Engineer: The target is a lambda phage pyridoxal phosphate dependent enzyme from Shewanella, possibly just one domain: MNKILMSVTNPNGFKLELLLKQLQEEVAEKTARVAHDKSELAEKVKSNNLQIIKLLSEAEALQVESFKLMAAKAPDTGPLGYPRIGK

The starting binder is a nanobody, numbered sequentially rather than by an antibody scheme: QVQLQESGGGLVQAGGSLRLSCAASGTIDLILTMGWYRQAPGKEREFVATIYLSGITEYADSVKGRFTISRDNAKNTVYLQMNSLKPEDTAVYYCAVKAFSLSDPEGLRRYWGQGTQVTVSS

Computed backbone of the complex, before any changes:
Amino acid sequence: MNKILMSVTNPNGFKLELLLKQLQEEVAEKTARVAHDKSELAEKVKSNNLQIIKLLSEAEALQVESFKLMAAKAPDTGPLGYPRIGK
Amino acid sequence: QVQLQESGGGLVQAGGSLRLSCAASGTIDLILTMGWYRQAPGKEREFVATIYLSGITEYADSVKGRFTISRDNAKNTVYLQMNSLKPEDTAVYYCAVKAFSLSDPEGLRRYWGQGTQVTVSS
């Protein structure tokens, strides 16, 4: 199974916070495709998708906070410029 | 439809401060981004600052450390606190938002305000 996230063993992968930001936009675009459908099922799906976007934004904020904490504690950056915690 | 109303521009001496506000109104289900751009006479519009739904901010290098962007999601309002103003900051400042509305056939769109003039005298 191919890894998605950037790591030492997958340096061309996605940064988690950027992926979460892109997903917010794509879920919004996906939701727009059913905006005209007013059926009870479609209204529930749209409501769930709006909530998904909000949850993704909260996840993004947590990841950025973690990155800032790692940078403040361990300013030595690895080959990809990410902060390291411990060794 | 989403309407943007900027306020807070004006004339200020170099070293002074201004606070811009931009309130978004209309049929809005979610605002993904809010931000500020500026355009000086004879120049192209340039990015100043943006704030995401997550609260994460980005700044142009020319304003970093002097300008602070914030948003109030309950009021659908974005602010730009501009400190240590320089004559080079003189421009029309435009509010921009990327907003999602289920009542809009396009769904997710970028909206622009009409701009507010900021003039910094030396």
């Amino acid at each position: 199974m191919n890894k998605i996230l950037m790591s030492v063993t997958n340096p061309n992968g996605f940064k988690l916070e950027l992926l979460l930001k892109q997903l917010q936009e794509e879920v919004a675009e996906k939701t727009a495709r059913v905006a005209h459908d007013k059926s009870e099922l479609a209204e529930k799906v749209k409501s769930n998708n709006l909530q998904i976007i909000k949850l993704l934004s909260e996840a993004e904020a947590l990841q950025v906070e973690s990155f800032k904490l790692m940078a403040a504690k361990a300013p030595d950056t690895g080959p990809l410029g990410y902060p390291r915690i411990g060794k | 439809q989403v309407q943007l109303q900027e306020s807070g521009g004006g004339l200020v001496q170099a070293g002074g401060s201004l606070r811009l506000s931009c309130a978004a109104s209309g049929t809005i289900d979610l605002i993904l981004t809010m931000g500020w751009y500026r355009q000086a006479p004879g120049k192209e519009r340039e990015f100043v600052a943006t704030i995401y739904l997550s609260g994460i901010t980005e700044y142009a290098d020319s304003v970093k450390g002097r300008f602070t962007i914030s948003r109030d999601n309950a009021k659908n309002t974005v602010y730009l606190q501009m400190n240590s103003l320089k004559p080079e900051d003189t421009a029309v400042y435009y509010c921009a938002v990327k907003a999602f509305s289920l009542s809009d056939p396009e769904g997710l769109r970028r909206y622009w305000g009409q701009g507010t003039q900021v003039t910094v005298s030396s």

How does it sit?

Analyst: Mostly against helices. In CDR1, L30 touches target I53 and L32 touches target E25. CDR2 covers target K21, S57, E60, A61 and V64. In CDR3, K98 forms a salt bridge with target E25, while F100 and L102 lie against target A28, T31, A32, A35, K46 and L50. All structures and binding effects here come from prediction, not laboratory measurement.

Engineer: The first trial makes I56→S and K98→R. I56 touches target E60 and V64, and K98 pairs with target E25. Would that be a step backward?

Analyst: No, a predicted step forward, and this becomes the reference, the design to beat. S56 hydrogen-bonds to target K21 and E60, and R98 keeps the salt bridge. A small hydroxyl plausibly suits those charged neighbours, though either mutation could be responsible.

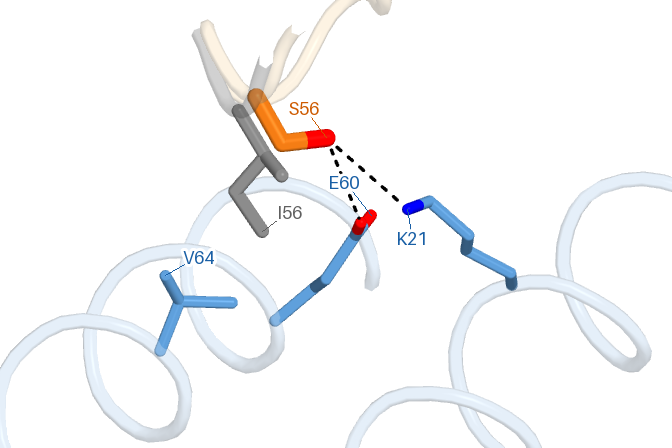
I56→S beside target K21, E60 and V64, with the old side chain gray, the new one orange and target residues blue. Each close-up shows one of several predicted models, with close polar atoms joined by dashes; the text follows the consensus of the predictions, so the two can differ.

Engineer: F100 touches target A28, T31, A32 and L50. L102 touches target K46, and its backbone hydrogen-bonds to target K38. Are F100→W and L102→F bad news?

Analyst: Yes, predicted binding falls. W100 loses target L50, and F102 touches target T31 and K46 without the backbone bond. The larger rings may fit poorly together.

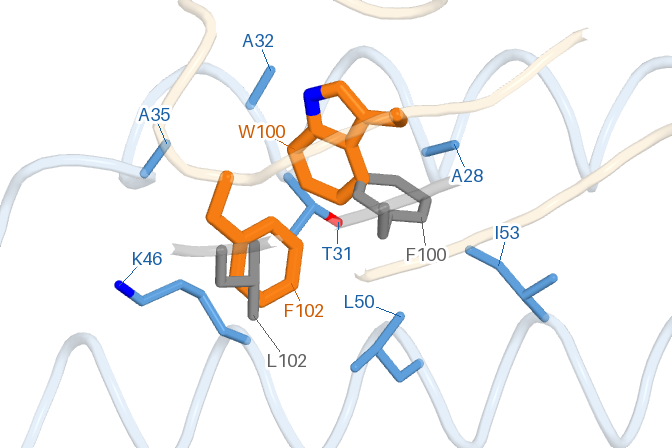
F100→W and L102→F near target A28, T31, A32, K46 and L50.

Engineer: L30 lies against target L50, I53 and K54, and S56 bonds to target K21 and E60. L30→W with S56→D: good idea or bad?

Analyst: Bad idea; modelled binding drops. W30 keeps only target I53. D56 forms a salt bridge with target K21 but sits near the like-charged E60. Lost packing or repulsion could explain it.

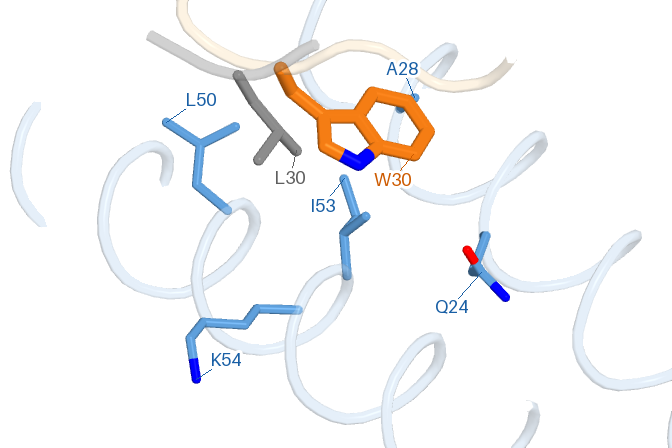
L30→W near target L50, I53 and K54.

Engineer: S54 nestles against target S57, E60 and A61, hydrogen-bonding to E60, and F100 covers the patch around target A32. Briefly: S54→K with F100→Q, and binding?

Analyst: They severely impair predicted binding. No reliable pose emerges, so the new contacts are unknown. Lysine may be too long for that spot, and glutamine too polar for the patch.

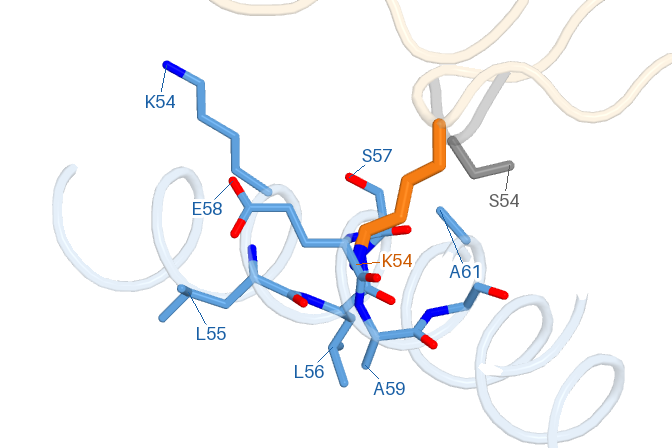
S54→K laid onto the earlier pose, beside target residues K54 through A61.

Engineer: Y52 touches target K21, and F100 still spans target A28, T31, A32 and L50. True or false: with Y52→W and F100→L, the binder falls behind the reference.

Analyst: False; it is predicted to bind better, and both mutations carry forward. W52 stays against target K21, L100 touches target T31 and A32, and binder L108 gains target E29. Tryptophan may offer the lysine a broader face, or leucine may let CDR3 settle; the trial cannot separate them.

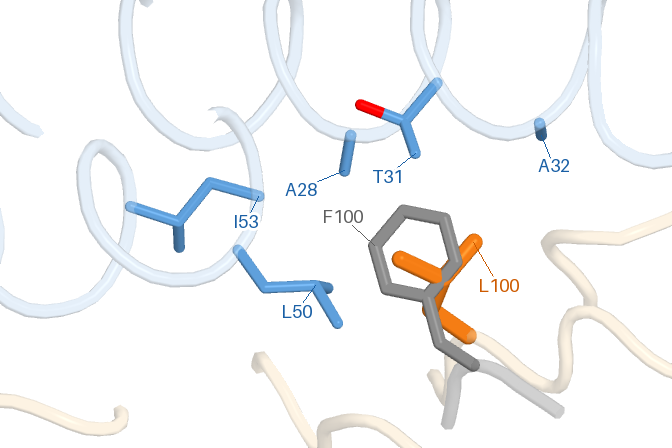
F100→L near target A28, T31, A32 and L50.

Engineer: L53 rests on target S57. True or false: L53→F would cost some binding.

Analyst: True, the prediction shows a loss. F53 still touches target S57, and the binder even gains contacts elsewhere, so the contacts don't explain it.

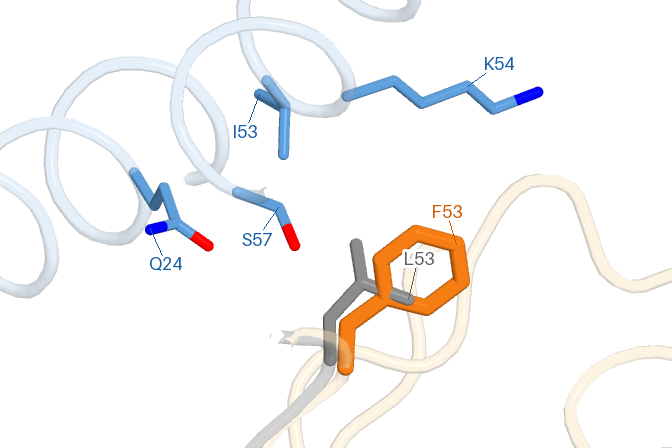
L53→F near target I53, K54 and S57.

Engineer: D29 touches target L50, and W52 touches target K21. Would D29→L with W52→D be a step backward?

Analyst: Yes, computed binding worsens greatly. L29 keeps the same contact. D52 pairs with target K21 but lies near target E60, and binder S54 and S56 lose their hydrogen bonds. Repulsion and the missing ring probably outweigh the salt bridge.

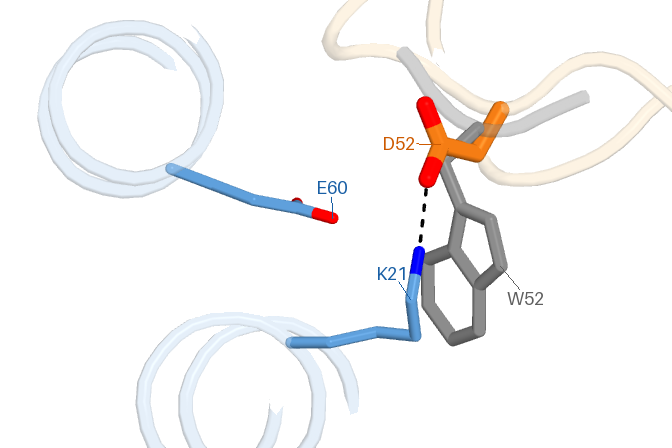
W52→D beside target K21 and E60.

Engineer: S56 bonds to target K21, and L108 lies against target A28 and E29. Are S56→E and L108→M bad news?

Analyst: Yes, expected binding declines. Like the earlier aspartate, E56 pairs with target K21 while approaching the like-charged E60. M108 only grazes target A28 and A32. Repulsion or looser packing could be the cause.

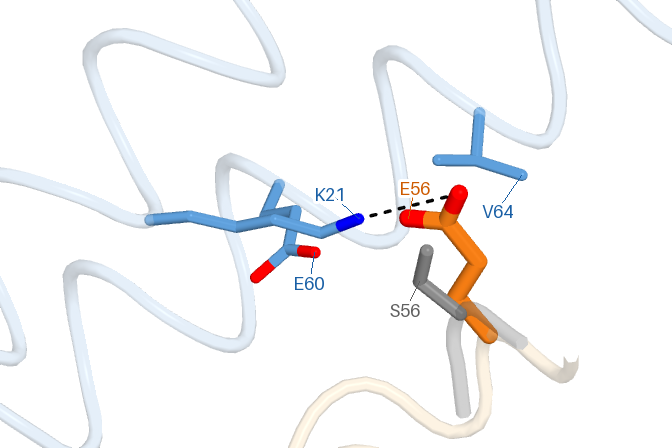
S56→E near target K21, E60 and V64.

Engineer: L30 touches target I53 and K54, and L32 touches target E25. L30→R with L32→G: good idea or bad?

Analyst: Bad idea; predicted binding plunges, with no dependable pose. Arginine would bring positive charge near target K54 and glycine removes a side chain, so CDR1 may lose its footing.

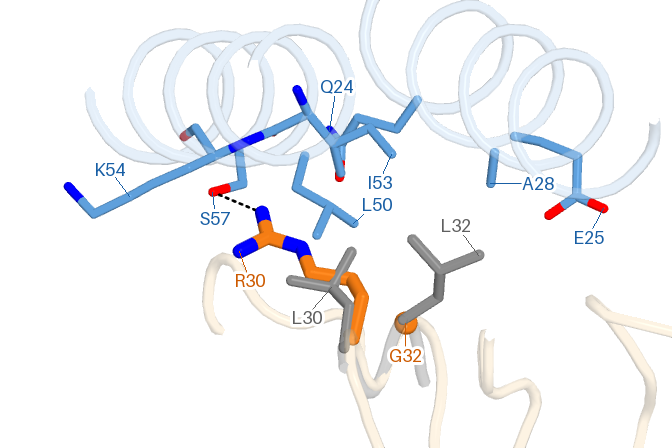
L30→R and L32→G near target E25, I53 and K54.

Engineer: W52 leans on target K21, and S54 sits against target S57, E60 and A61. Briefly: W52→Q with S54→K, and binding?

Analyst: They impair it heavily in the model, and the pose shifts. Q52 holds no lasting contact, while binder K54 leaves the serine's site for a salt bridge with target E58. That new pair apparently cannot replace the original CDR2 fit.

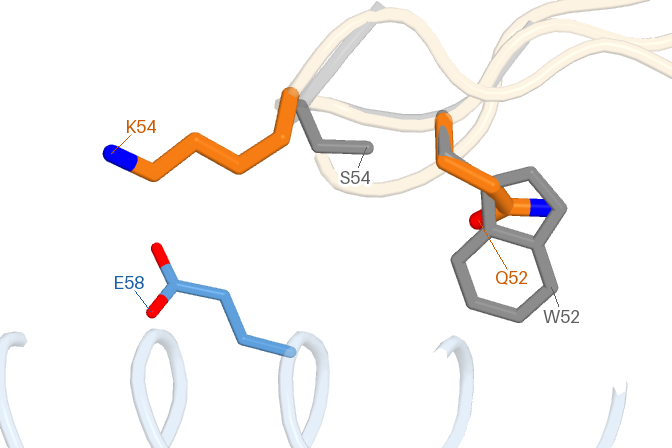
S54→K and W52→Q with target E58, the old binder laid onto the new pose.

Engineer: L32 and R98 both touch target E25, R98 through a salt bridge. True or false: with L32→F and R98→G, the binder falls behind the reference.

Analyst: True, it is predicted to bind far less well. F32 moves to target A28 and I53, and G98 makes no stable contact. Losing the salt bridge probably matters, though glycine may also loosen the loop.

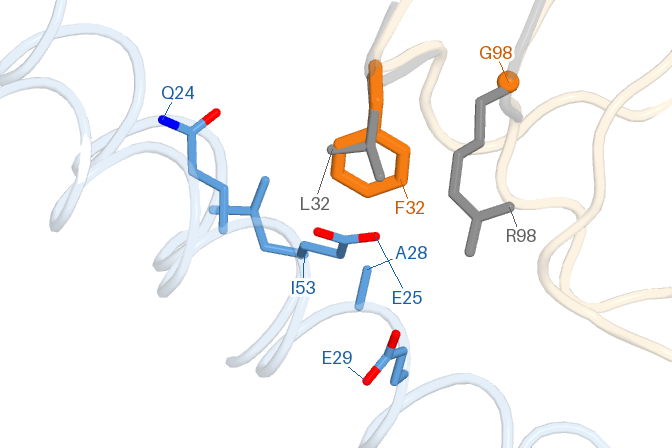
L32→F and R98→G near target E25, A28 and I53.

Engineer: Now L32→F comes with L108→I. The old leucines touch target E25, and target A28 and E29, respectively. True or false: this would cost some binding.

Analyst: True, modelled binding weakens. F32 shifts to target Q24 and A28. I108 keeps the same neighbours, but binder R98, L100 and L102 each lose some packing, suggesting that CDR3 sits less snugly.

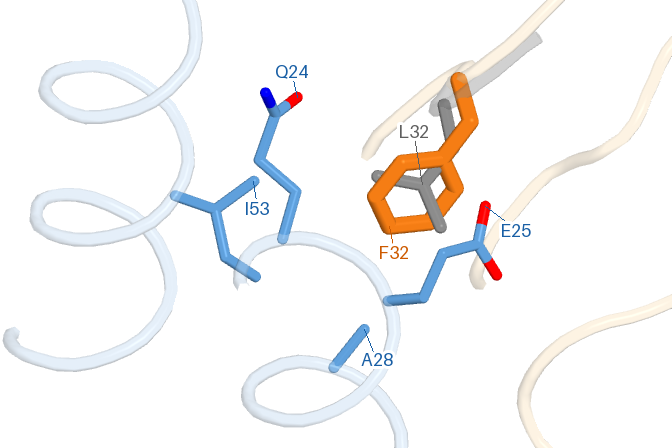
L32→F near target Q24, E25 and A28.

Engineer: L53 touches target S57, and R98 pairs with target E25. Would L53→E with R98→S be a step backward?

Analyst: Yes, predicted binding worsens. E53 forms a salt bridge with target K54, but S98 has no persistent contact. The new pair seemingly cannot make up for the lost bridge and leucine packing.

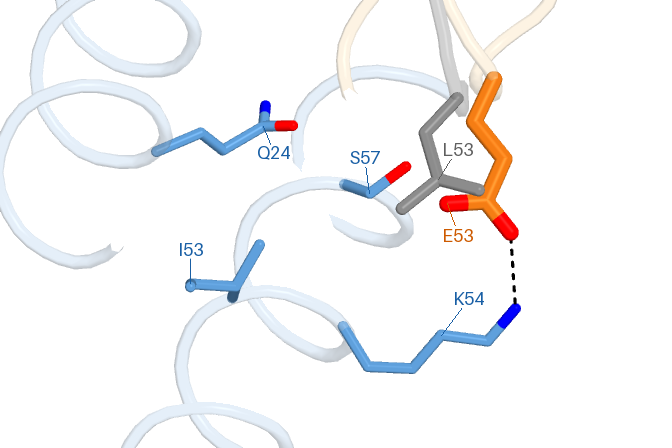
L53→E near target K54 and S57.

Engineer: L108 lies against target A28 and E29. Is L108→F on its own bad news?

Analyst: No, it's good news in the prediction, and this becomes the reference. F108 touches the same residues, perhaps covering them more fully with its flat ring. CDR2 also adjusts: W52 reaches target E25, the S54 backbone bonds to target S57, and binder E58 pairs with target K21.

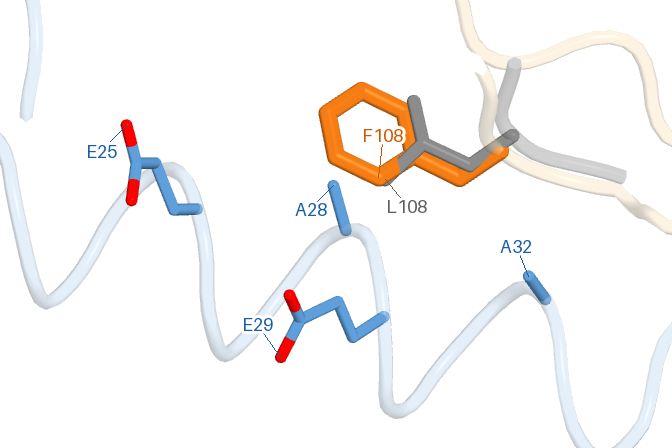
L108→F near target A28 and E29.

Engineer: In this reference, L53 still rests on target S57. L53→F here: good idea or bad?

Analyst: Bad idea; computed binding drops again. F53 keeps that contact, so the cause is unclear, but leucine is preferred in both backgrounds.

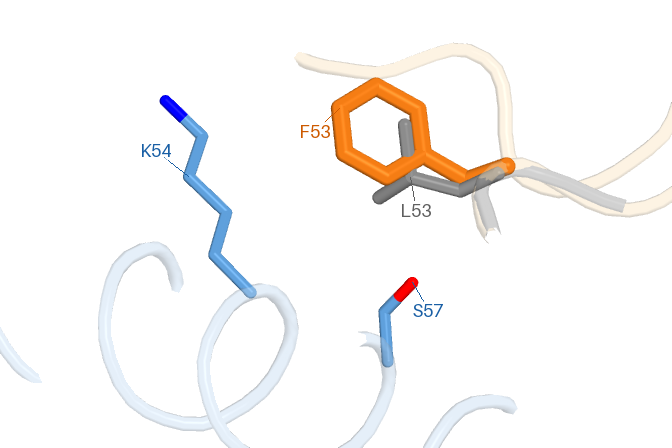
L53→F beside target K54 and S57.

Engineer: L32 touches target Q24 and E25, and R98 pairs with target E25. Briefly: L32→W with R98→K, and binding?

Analyst: Essentially no predicted effect, so the reference stays. W32 adds contact with target K21 and a hydrogen bond to target Q24, and K98 keeps the salt bridge. However, the CDR2 contacts that arrived with F108 disappear, so gains and losses may cancel.

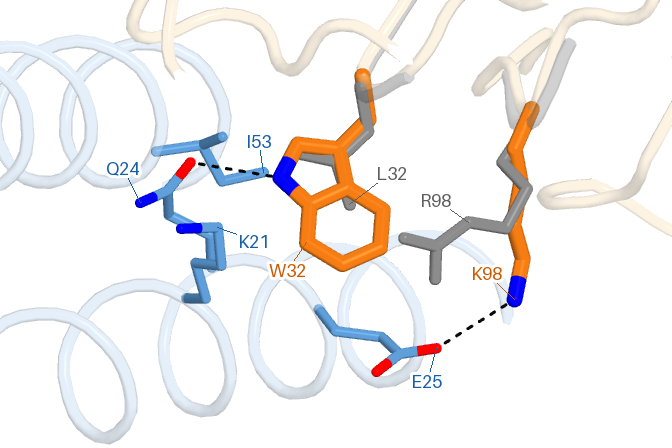
L32→W and R98→K near target K21, Q24 and E25.

Engineer: Which design is best overall?

Analyst: The one carrying Y52→W, I56→S, K98→R, F100→L and L108→F. It is predicted to bind far better than the start, with moderate confidence in the interface. Its sequence is: QVQLQESGGGLVQAGGSLRLSCAASGTIDLILTMGWYRQAPGKEREFVATIWLSGSTEYADSVKGRFTISRDNAKNTVYLQMNSLKPEDTAVYYCAVRALSLSDPEGFRRYWGQGTQVTVSS

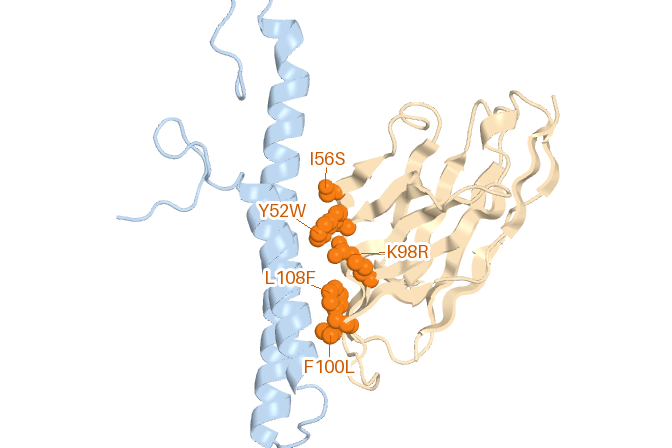
The final complex, with the target pale blue, the binder pale orange and side chains differing from the start as orange spheres.

Engineer: What does this target want from a binder?

Analyst: The predictions favor hydrophobic coverage of its helices: leucine at binder position 30 against target L50, I53 and K54, leucines at 100 and 102 around target T31, and phenylalanine at 108 over target A28 and E29. They also favor a positive side chain at 98 for target E25. In CDR2, they prefer an aromatic at 52 against target K21, leucine at 53, and small serines at 54 and 56 to hydrogen-bond with target E60 and K21.

They disfavor phenylalanine at binder position 53. On the less certain evidence of paired mutations, they also disfavor acids at 52 or 56 near target E60, lysine at 54, glycine or serine at 98, larger rings at 100 and 102 together, and replacing L30 with tryptophan or arginine. A new salt bridge does not by itself promise better predicted binding.